# Editing a nanobody against bacteriophage Gp15

The target was the bacteriophage protein Gp15, or possibly a single domain of it. The binding site combined a helical surface, carrying both acidic and hydrophobic side chains, with a neighboring glycine-containing loop.

Target sequence: MMIEKPPASVEVGGIFYEVNTDFRTMVEIENLIVDKSVTEEQRAFAKEIMQYNPDFSFEEACANAKYHEALTLFYKGGIPEDLEGAIEKLVWFYGCGKPGINGNQEKPGKKPLYSYRHDFDYINAGFIQDYKLDLLEVESLHWWKFVSLFSALRDDCKIREIMGYRGADTKGMDKEQRKFVKEMQKRYALPEDELTAEEEELKNKLREALLNGGDVSRILK

The binder was a 121-residue nanobody, numbered here sequentially like the target, without an antibody numbering scheme.

Starting sequence: QVQLVESGGGLVQAGGSLRLSCAASGFTFFVRDMYWYRQAPGKEREWVAAISTSGSRKRYADSVKGRFTISRDNAKNTVYLQMNSLKPEDTAVYYCNVQYSFGFSNLKSYWGQGTQVTVSA

Modelled complex:
């Protein structure tokens, strides 16, 4: 049985669409969706949505602007007219063809163990250490291959150590070990934004749908 | 009503250059990615180039990369395609395209009437 190449296109509604497969595209999409900031273009898009859909809050319209931008990044030509199908294939591709495979969130409701936006230097240092591969200099690297290589980083990579601290359960540790791990958790904590309850709920829904294979079409409604 | 009007096509010898323009109206231009497609006789319409809202990200089909440059002027609601080192296989009707929806169902593609580009050997 031959090993199949990772896909360069997706089928939506019986039509094949070329997609941007480089890991930088998927990293940009994840950063875009989880980033609290709203660009001027996204704000203008959101205001247009609200003009024609007066029941949308500004936060909902901004989330929709972010997902629309993500689709324009993912599809090489144009977005398929079947928008729900287009989103489904983005989520499928992001998850490497398998829901929940990326590993950024080990358990439901837990905070992420890493962030491409905040941890990129540590991630790249791991790739250089283990693979002699500088992610800033590589011409292209398919997202599925990137995910495989990231998941296979050796335990002595700094990013793996940091993820270990972030995910550690300090219950059951002796006093000195708990103190050390708590200090490391504080030192390497991912930044949190101050959000309203509505904004926090929407952000969590968008993140869960993208990262864990949820139904993104309900969020865009 | 979304309107896209292409211009700048014509007959040119191989190795020559043309600059296509697409004037856009009826939608908020600066918040939309813009696209160029082409269709040769007897062939399906194919994607050629795309440009992001600010113009900061540009993408090209492999067949035109290095020869074509997409650009936009958001103040004039216009997108451009600079075509250099033209080949006979670039002969096609060139279409400007935008995808637009007033909601989240039924994203629609809008097309101009096209402009003919003919490259003679």
């Amino acid at each position: 049985m031959m090993i199949e190449k990772p896909p360069a296109s997706v089928e939506v509604g019986g039509i094949f669409y070329e997609v941007n497969t480089d890991f930088r595209t998927m990293v940009e999409i994840e950063n875009l969706i989880v980033d609290k900031s709203v660009t001027e273009e996204q704000r203008a898009f959101a205001k247009e949505i609200m003009q024609y859909n007066p029941d949308f809050s500004f936060e909902e319209a901004c989330a929709n602007a972010k997902y629309h931008e993500a689709l324009t990044l993912f599809y090489k030509g144009g977005i398929p007219e079947d928008l729900e199908g287009a989103i489904e294939k983005l989520v499928w591709f992001y998850g490497c063809g398998k829901p929940g495979i990326n590993g950024n969130q080990e358990k439901p409701g837990k905070k992420p163990l890493y962030s491409y936006r905040h941890d990129f230097d540590y991630i790249n240092a791991g790739f250089i250490q283990d693979y002699k591969l500088d992610l800033l200099e590589v011409e292209s690297l398919h997202w599925w291959k990137f995910v495989s290589l990231f998941s296979a980083l050796r335990d002595d990579c700094k990013i793996r150590e940091i993820m270990g601290y972030r995910g550690a359960d300090t219950k059951g540790m002796d006093k000195e070990q708990r103190k050390f791990v708590k200090e490391m958790q504080k030192r390497y904590a991912l930044p949190e934004d101050e959000l309203t309850a509505e904004e926090e709920e929407l952000k969590n829904k968008l993140r869960e749908a993208l990262l864990n294979g949820g139904d993104v079409s309900r969020i865009l409604k | 009503q979304v309107q896209l009007v292409e211009s700048g096509g014509g007959l040119v010898q191989a190795g020559g250059s043309l600059r296509l323009s697409c004037a856009a109206s009826g939608f908020t231009f600066f918040v939309r990615d813009m696209y160029w497609y082409r269709q040769a006789p007897g062939k399906e319409r194919e994607w050629v180039a795309a440009i992001s809202t600010s113009g900061s990200r540009k993408r090209y089909a492999d067949s035109v990369k290095g020869r074509f440059t997409i650009s936009r002027d958001n103040a004039k609601n216009t997108v451009y395609l600079q075509m250099n080192s033209l080949k006979p296989e670039d002969t096609a009707v060139y279409y400007c395209n935008v995808q637009y929806s007033f909601g989240f169902s039924n994203l629609k593609s809008y097309w101009g009437q096209g402009t003919q580009v003919t490259v003679s050997a």

In the starting model, the nanobody's first binding loop, CDR1, lay against the target helix bearing Ala44, Phe45 and Glu48. CDR2 and nearby framework residues met the target's Thr72 to Gly78, while CDR3 reached Tyr52, Asn64 and Ile79. Each variant was built on the working design, the best one so far, and compared with it. All structures and binding effects here are computed, and only experiments could confirm them.

## Arginine in place of Phe30

Phe30, in CDR1, packed against the target's Ala44. With arginine there, the modelled interaction got stronger, and this variant became the working design.

Arg30 only brushed the target's Glu41 and Ala44, and the binder's Phe102 lost a backbone hydrogen bond to target Asn53. These contacts do not explain the gain, though a positive charge may suit this acidic stretch of helix.

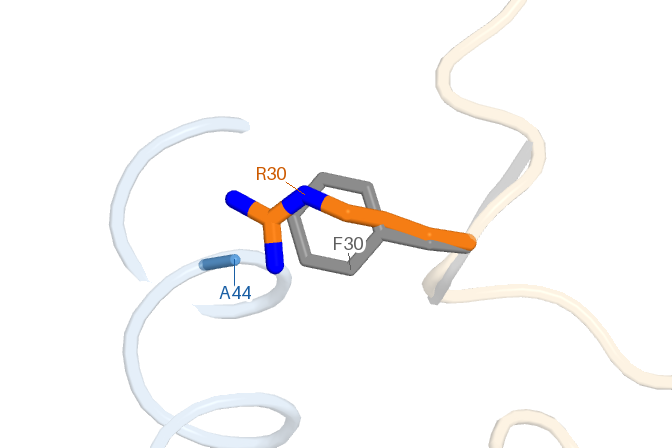
Arginine (orange) in place of Phe30 (gray), with the target's Ala44 in blue. In every panel, a dashed line is a polar contact in that particular model; the text follows the consensus of the predictions, so the two can differ.

## Aspartate in place of Ser52

Ser52, in CDR2, had no consistent contact with the target. Predicted affinity fell sharply with aspartate, and the edit was dropped.

The nanobody could no longer be placed on the target with confidence, leaving no contacts to interpret. A negative charge may be unwelcome near an acidic surface, or it may have disturbed CDR2 itself.

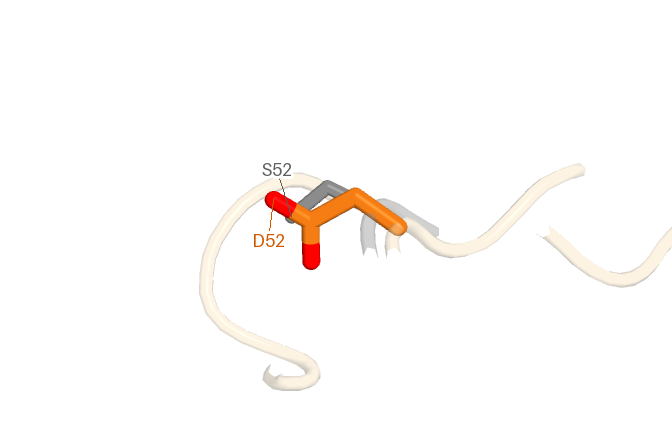
Aspartate in place of Ser52, with no target residue near enough to draw.

## Lysine in place of Tyr35

The binder's Tyr35 rested on the target's Gly77 and Gly78. Lysine was predicted to destabilize the complex severely, so tyrosine stayed.

No reliable binding arrangement emerged. Glycines expose their backbone, which a flat ring can cover well, and a flexible, charged chain was probably a poor substitute.

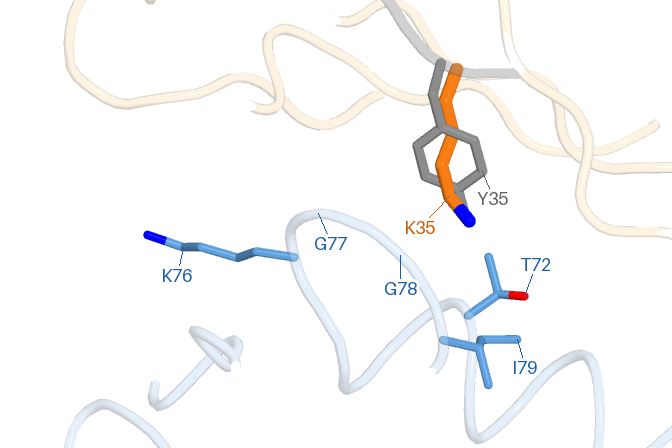
Lysine in place of Tyr35, beside target residues Thr72 and Lys76 to Ile79.

## Arginine in place of Gln99

Gln99, in CDR3, packed against the target's Gly78 and Ile79 and hydrogen-bonded to the Ile79 backbone. The modelled interaction got much weaker with arginine, and the edit was discarded.

The position of the nanobody became uncertain. Arginine can donate hydrogen bonds, but it is longer than glutamine and charged, and may not have fitted against the loop.

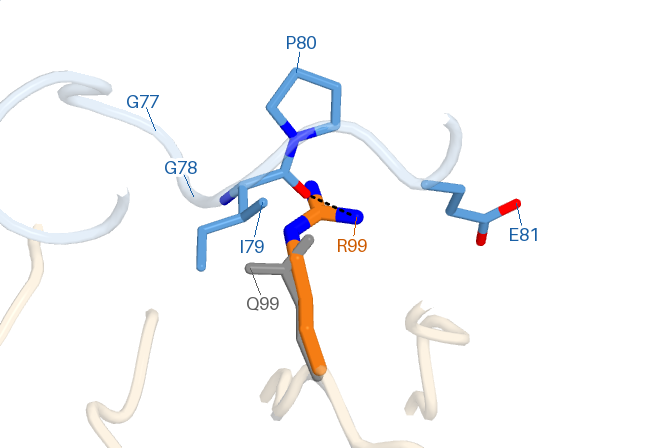
Arginine in place of Gln99, beside the target's Gly77 to Glu81.

## Leucine in place of Asn106

Asn106, in CDR3, just grazed the target's Leu83. Leucine lowered predicted affinity and was not kept.

Leu106 found no lasting contact, and its binder neighbor Leu107 lost its packing against target Leu83. Asparagine often supports tight turns, so it may have helped shape CDR3.

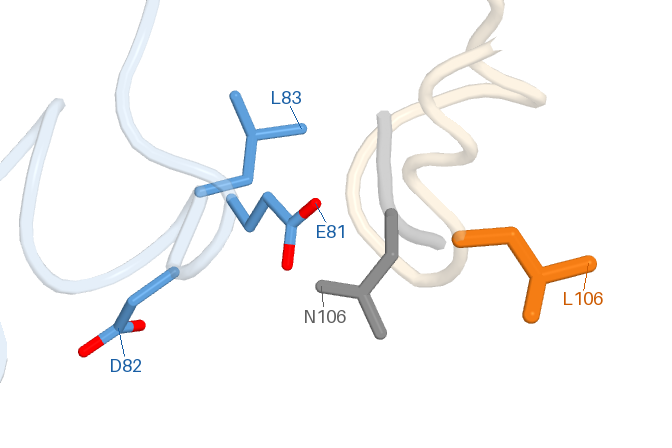
Leucine in place of Asn106, near the target's Glu81, Asp82 and Leu83.

## Phenylalanine in place of Gln99

This edit returned to the CDR3 glutamine that lay against target Gly78 and Ile79 and bonded to the backbone. Predicted affinity fell steeply, and Gln99 remained.

Again the model gave no trustworthy placement. Since both a charged and an aromatic replacement fared badly, the position probably depended on glutamine's modest size and neutral amide.

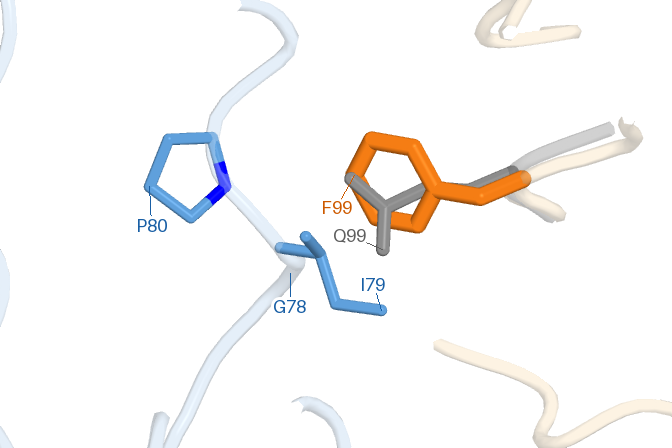
Phenylalanine in place of Gln99, next to the target's Gly78, Ile79 and Pro80.

## Glutamate in place of Lys108

Lys108, in CDR3, made only glancing contact with the target's Glu81. Reversing its charge left the modelled interaction essentially unchanged, and the working design kept lysine.

Glu108 touched the same residue just as lightly. The position was probably too exposed to water for its charge to matter much.

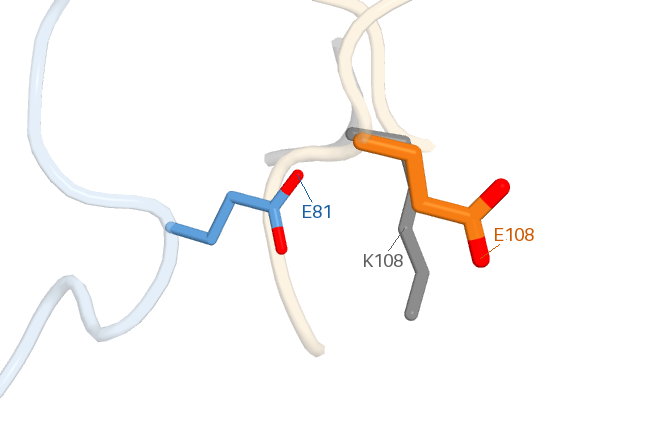
Glutamate in place of Lys108, near the target's Glu81.

## Leucine in place of Val31

Val31, in CDR1, packed against the target's Ala44 and Phe45. Leucine was predicted to stabilize the complex and joined Arg30 in the working design.

Leu31 packed only on Ala44, while the binder's Phe104 gained contact with target Leu83. The benefit may have come from a small shift in how the nanobody sat, since the local contacts do not account for it.

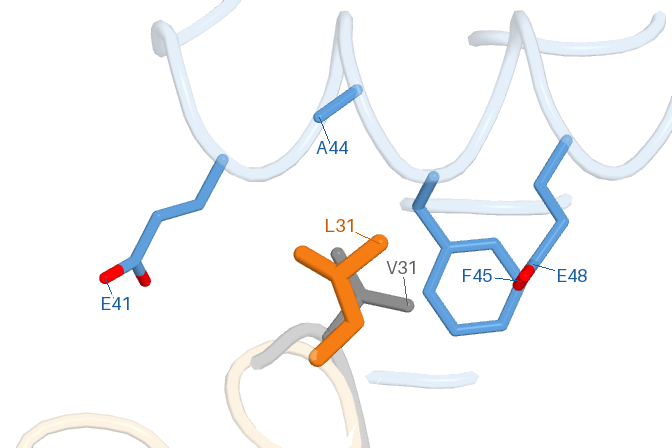
Leucine in place of Val31, facing the target's Glu41, Ala44, Phe45 and Glu48.

## Leucine in place of Tyr35

Here an aliphatic side chain replaced the binder ring covering target Gly77 and Gly78. The modelled interaction got weaker, so the edit was left behind.

Leu35 scarcely reached the glycines. The binder's Arg59 gained a hydrogen bond to the target's Lys76 backbone, and Phe104 traded target Leu83 for Phe56. Hydrophobicity alone apparently could not replace tyrosine's reach and flat face.

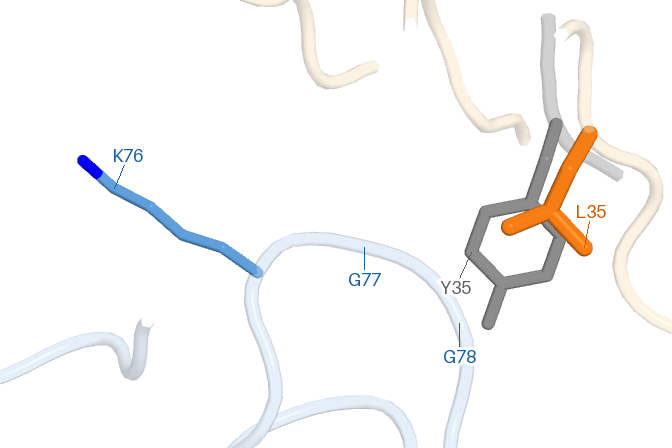
Leucine in place of Tyr35, beside the target's Lys76, Gly77 and Gly78.

## Serine in place of Tyr35, tryptophan in place of Phe102 and isoleucine in place of Leu107

Before these edits, Tyr35 covered the target's glycine pair, while in CDR3 Phe102 packed on target Tyr52 and Leu107 on target Ile79 and Leu83. Together the changes brought a large fall in predicted affinity, and none was carried forward.

Ser35 had no stable contact. Trp102 stayed on Tyr52 and added a backbone hydrogen bond to target Asn53, while Ile107 kept only Leu83. The binder's Phe104 left Leu83 for target Phe56 and Lys221. Losing the tyrosine ring is a plausible cause, given the earlier variants at that position, but the three effects cannot be separated.

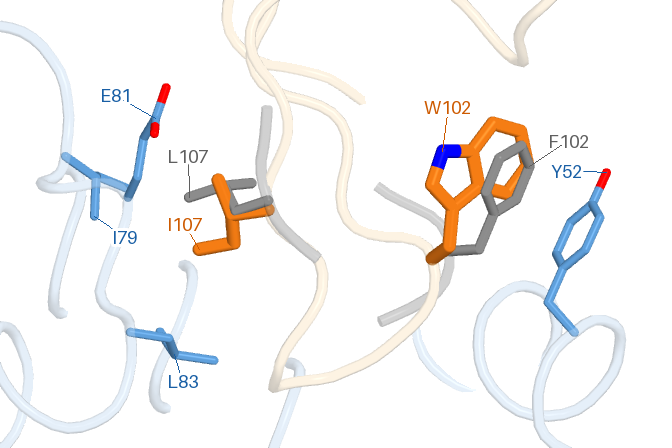
Tryptophan in place of Phe102 and isoleucine in place of Leu107, with the target's Tyr52, Ile79, Glu81 and Leu83.

## Lysine in place of Arg32

Arg32, in CDR1, packed on the target's Phe45 and formed a salt bridge with its Glu48. Lysine was predicted to destabilize the complex, and arginine was retained.

Lys32 preserved the salt bridge but lost the packing. Elsewhere, the binder's Ser109 gained a backbone hydrogen bond to target Glu81, and Phe104 lost target Asn64. Charge alone seemed insufficient, perhaps because arginine's flat guanidinium group can also lie against an aromatic ring.

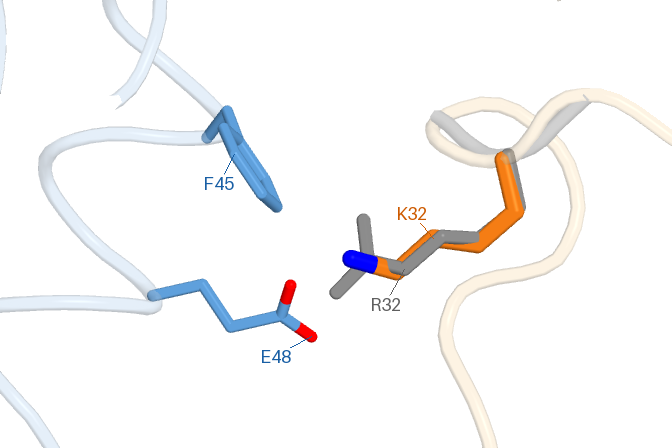
Lysine in place of Arg32, with the target's Phe45 and Glu48.

## Glycine in place of Ser54

Ser54, in CDR2, lightly touched the target's Glu41. Predicted affinity hardly moved with glycine, and the working design stayed as it was.

Gly54 kept the same faint contact, suggesting that the serine hydroxyl contributed little.

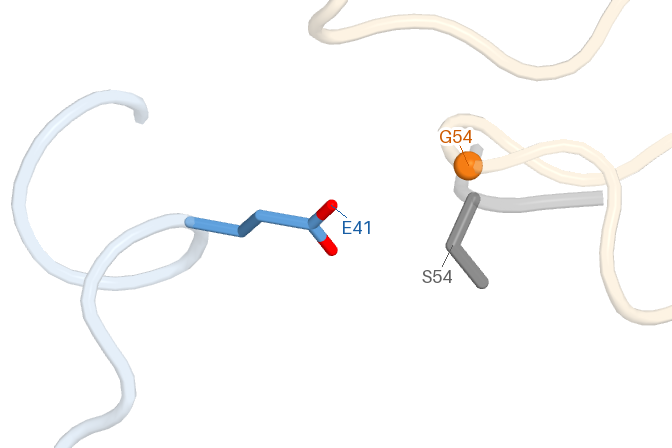
Glycine in place of Ser54, near the target's Glu41.

## Tyrosine in place of Phe27, valine in place of Leu31 and phenylalanine in place of Tyr100

In CDR1, Phe27 had no regular target contact and Leu31 packed on the target's Ala44. Tyr100, in CDR3, packed against target Glu48 and hydrogen-bonded to it. With all three edits the modelled interaction got stronger, making this the working design.

Tyr27 grazed Glu48, the restored Val31 packed on target Glu41 and Phe45, and Phe100 gave up the hydrogen bond but packed on both Glu48 and Tyr52. The binder's Thr28 gained a backbone hydrogen bond to Glu48, and Arg30 formed a salt bridge with target Glu40. Less favorably, the binder's Asp62 approached the like-charged target Glu18, and Phe104 lost Leu83. CDR1 may have settled better against the helix, but no single edit can take the credit.

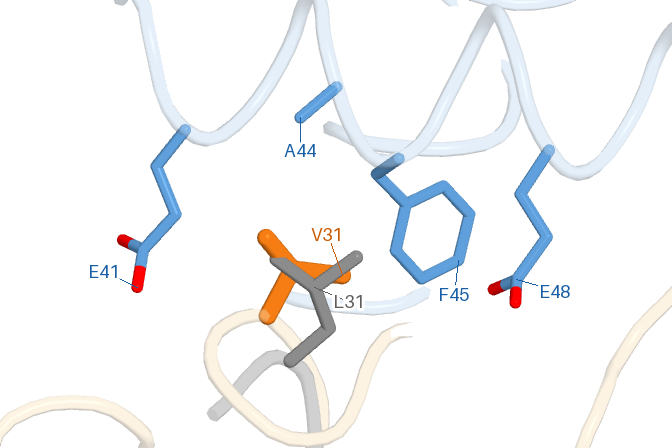
Valine in place of Leu31, facing the target's Glu41, Ala44, Phe45 and Glu48.

## Phenylalanine in place of Val31

The binder's Val31 now sat against target Glu41 and Phe45. Phenylalanine made the modelled interaction far weaker and was rejected.

Phe31 touched more of the helix, adding Ala44 and Glu48. The binder's Phe104 regained target Leu83, and Asp62 moved away from Glu18. However, the new Thr28 backbone bond and the Arg30 salt bridge both disappeared. The bulky ring probably displaced its neighbors, at a cost the extra packing could not repay.

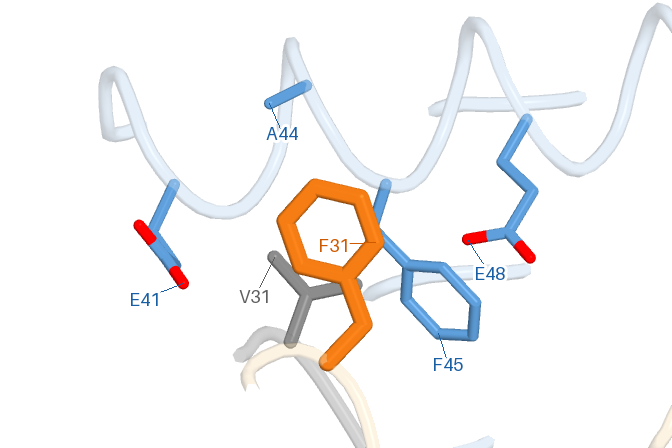
Phenylalanine in place of Val31, against the target's Glu41, Ala44, Phe45 and Glu48.

## The final design

The best design carried tyrosine in place of Phe27, arginine in place of Phe30 and phenylalanine in place of Tyr100. Its predicted affinity was far above that of the starting nanobody, and its interface was modelled with confidence.

Final sequence: QVQLVESGGGLVQAGGSLRLSCAASGYTFRVRDMYWYRQAPGKEREWVAAISTSGSRKRYADSVKGRFTISRDNAKNTVYLQMNSLKPEDTAVYYCNVQFSFGFSNLKSYWGQGTQVTVSA

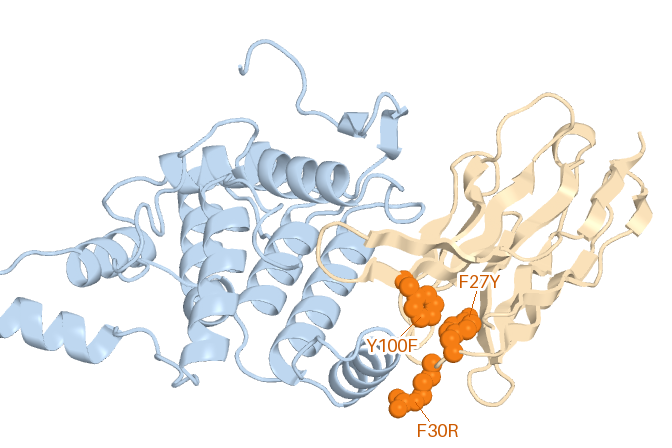
The final complex, with the target in pale blue, the binder in pale orange and the changed side chains as orange spheres.

## What this target wants from a binder

Along the target's acidic helix, the predictions favored arginine at binder positions 30 and 32, the first pairing with Glu40 and the second engaging both Glu48 and Phe45. Between them, position 31 suited valine or leucine, depending on the surrounding sequence. At the target's Gly77 to Ile79 loop, they favored tyrosine's flat ring at binder position 35 and glutamine's backbone-binding amide at 99.

CDR3 supplied a broad hydrophobic surface in the final model. Phe100 and Phe102 met the target's Tyr52, Phe104 lay among Tyr67, Ile87, Leu206, Ile219 and Leu220, and Leu107 covered Ile79 and Leu83. None of these four binder residues was edited alone, so their individual importance remained uncertain.

The edits tried at binder positions 54 and 108 made little difference. The predictions argued against a bulky ring at 31, lysine at 32, nonaromatic replacements at 35, aspartate at 52, larger side chains at 99 and leucine at 106.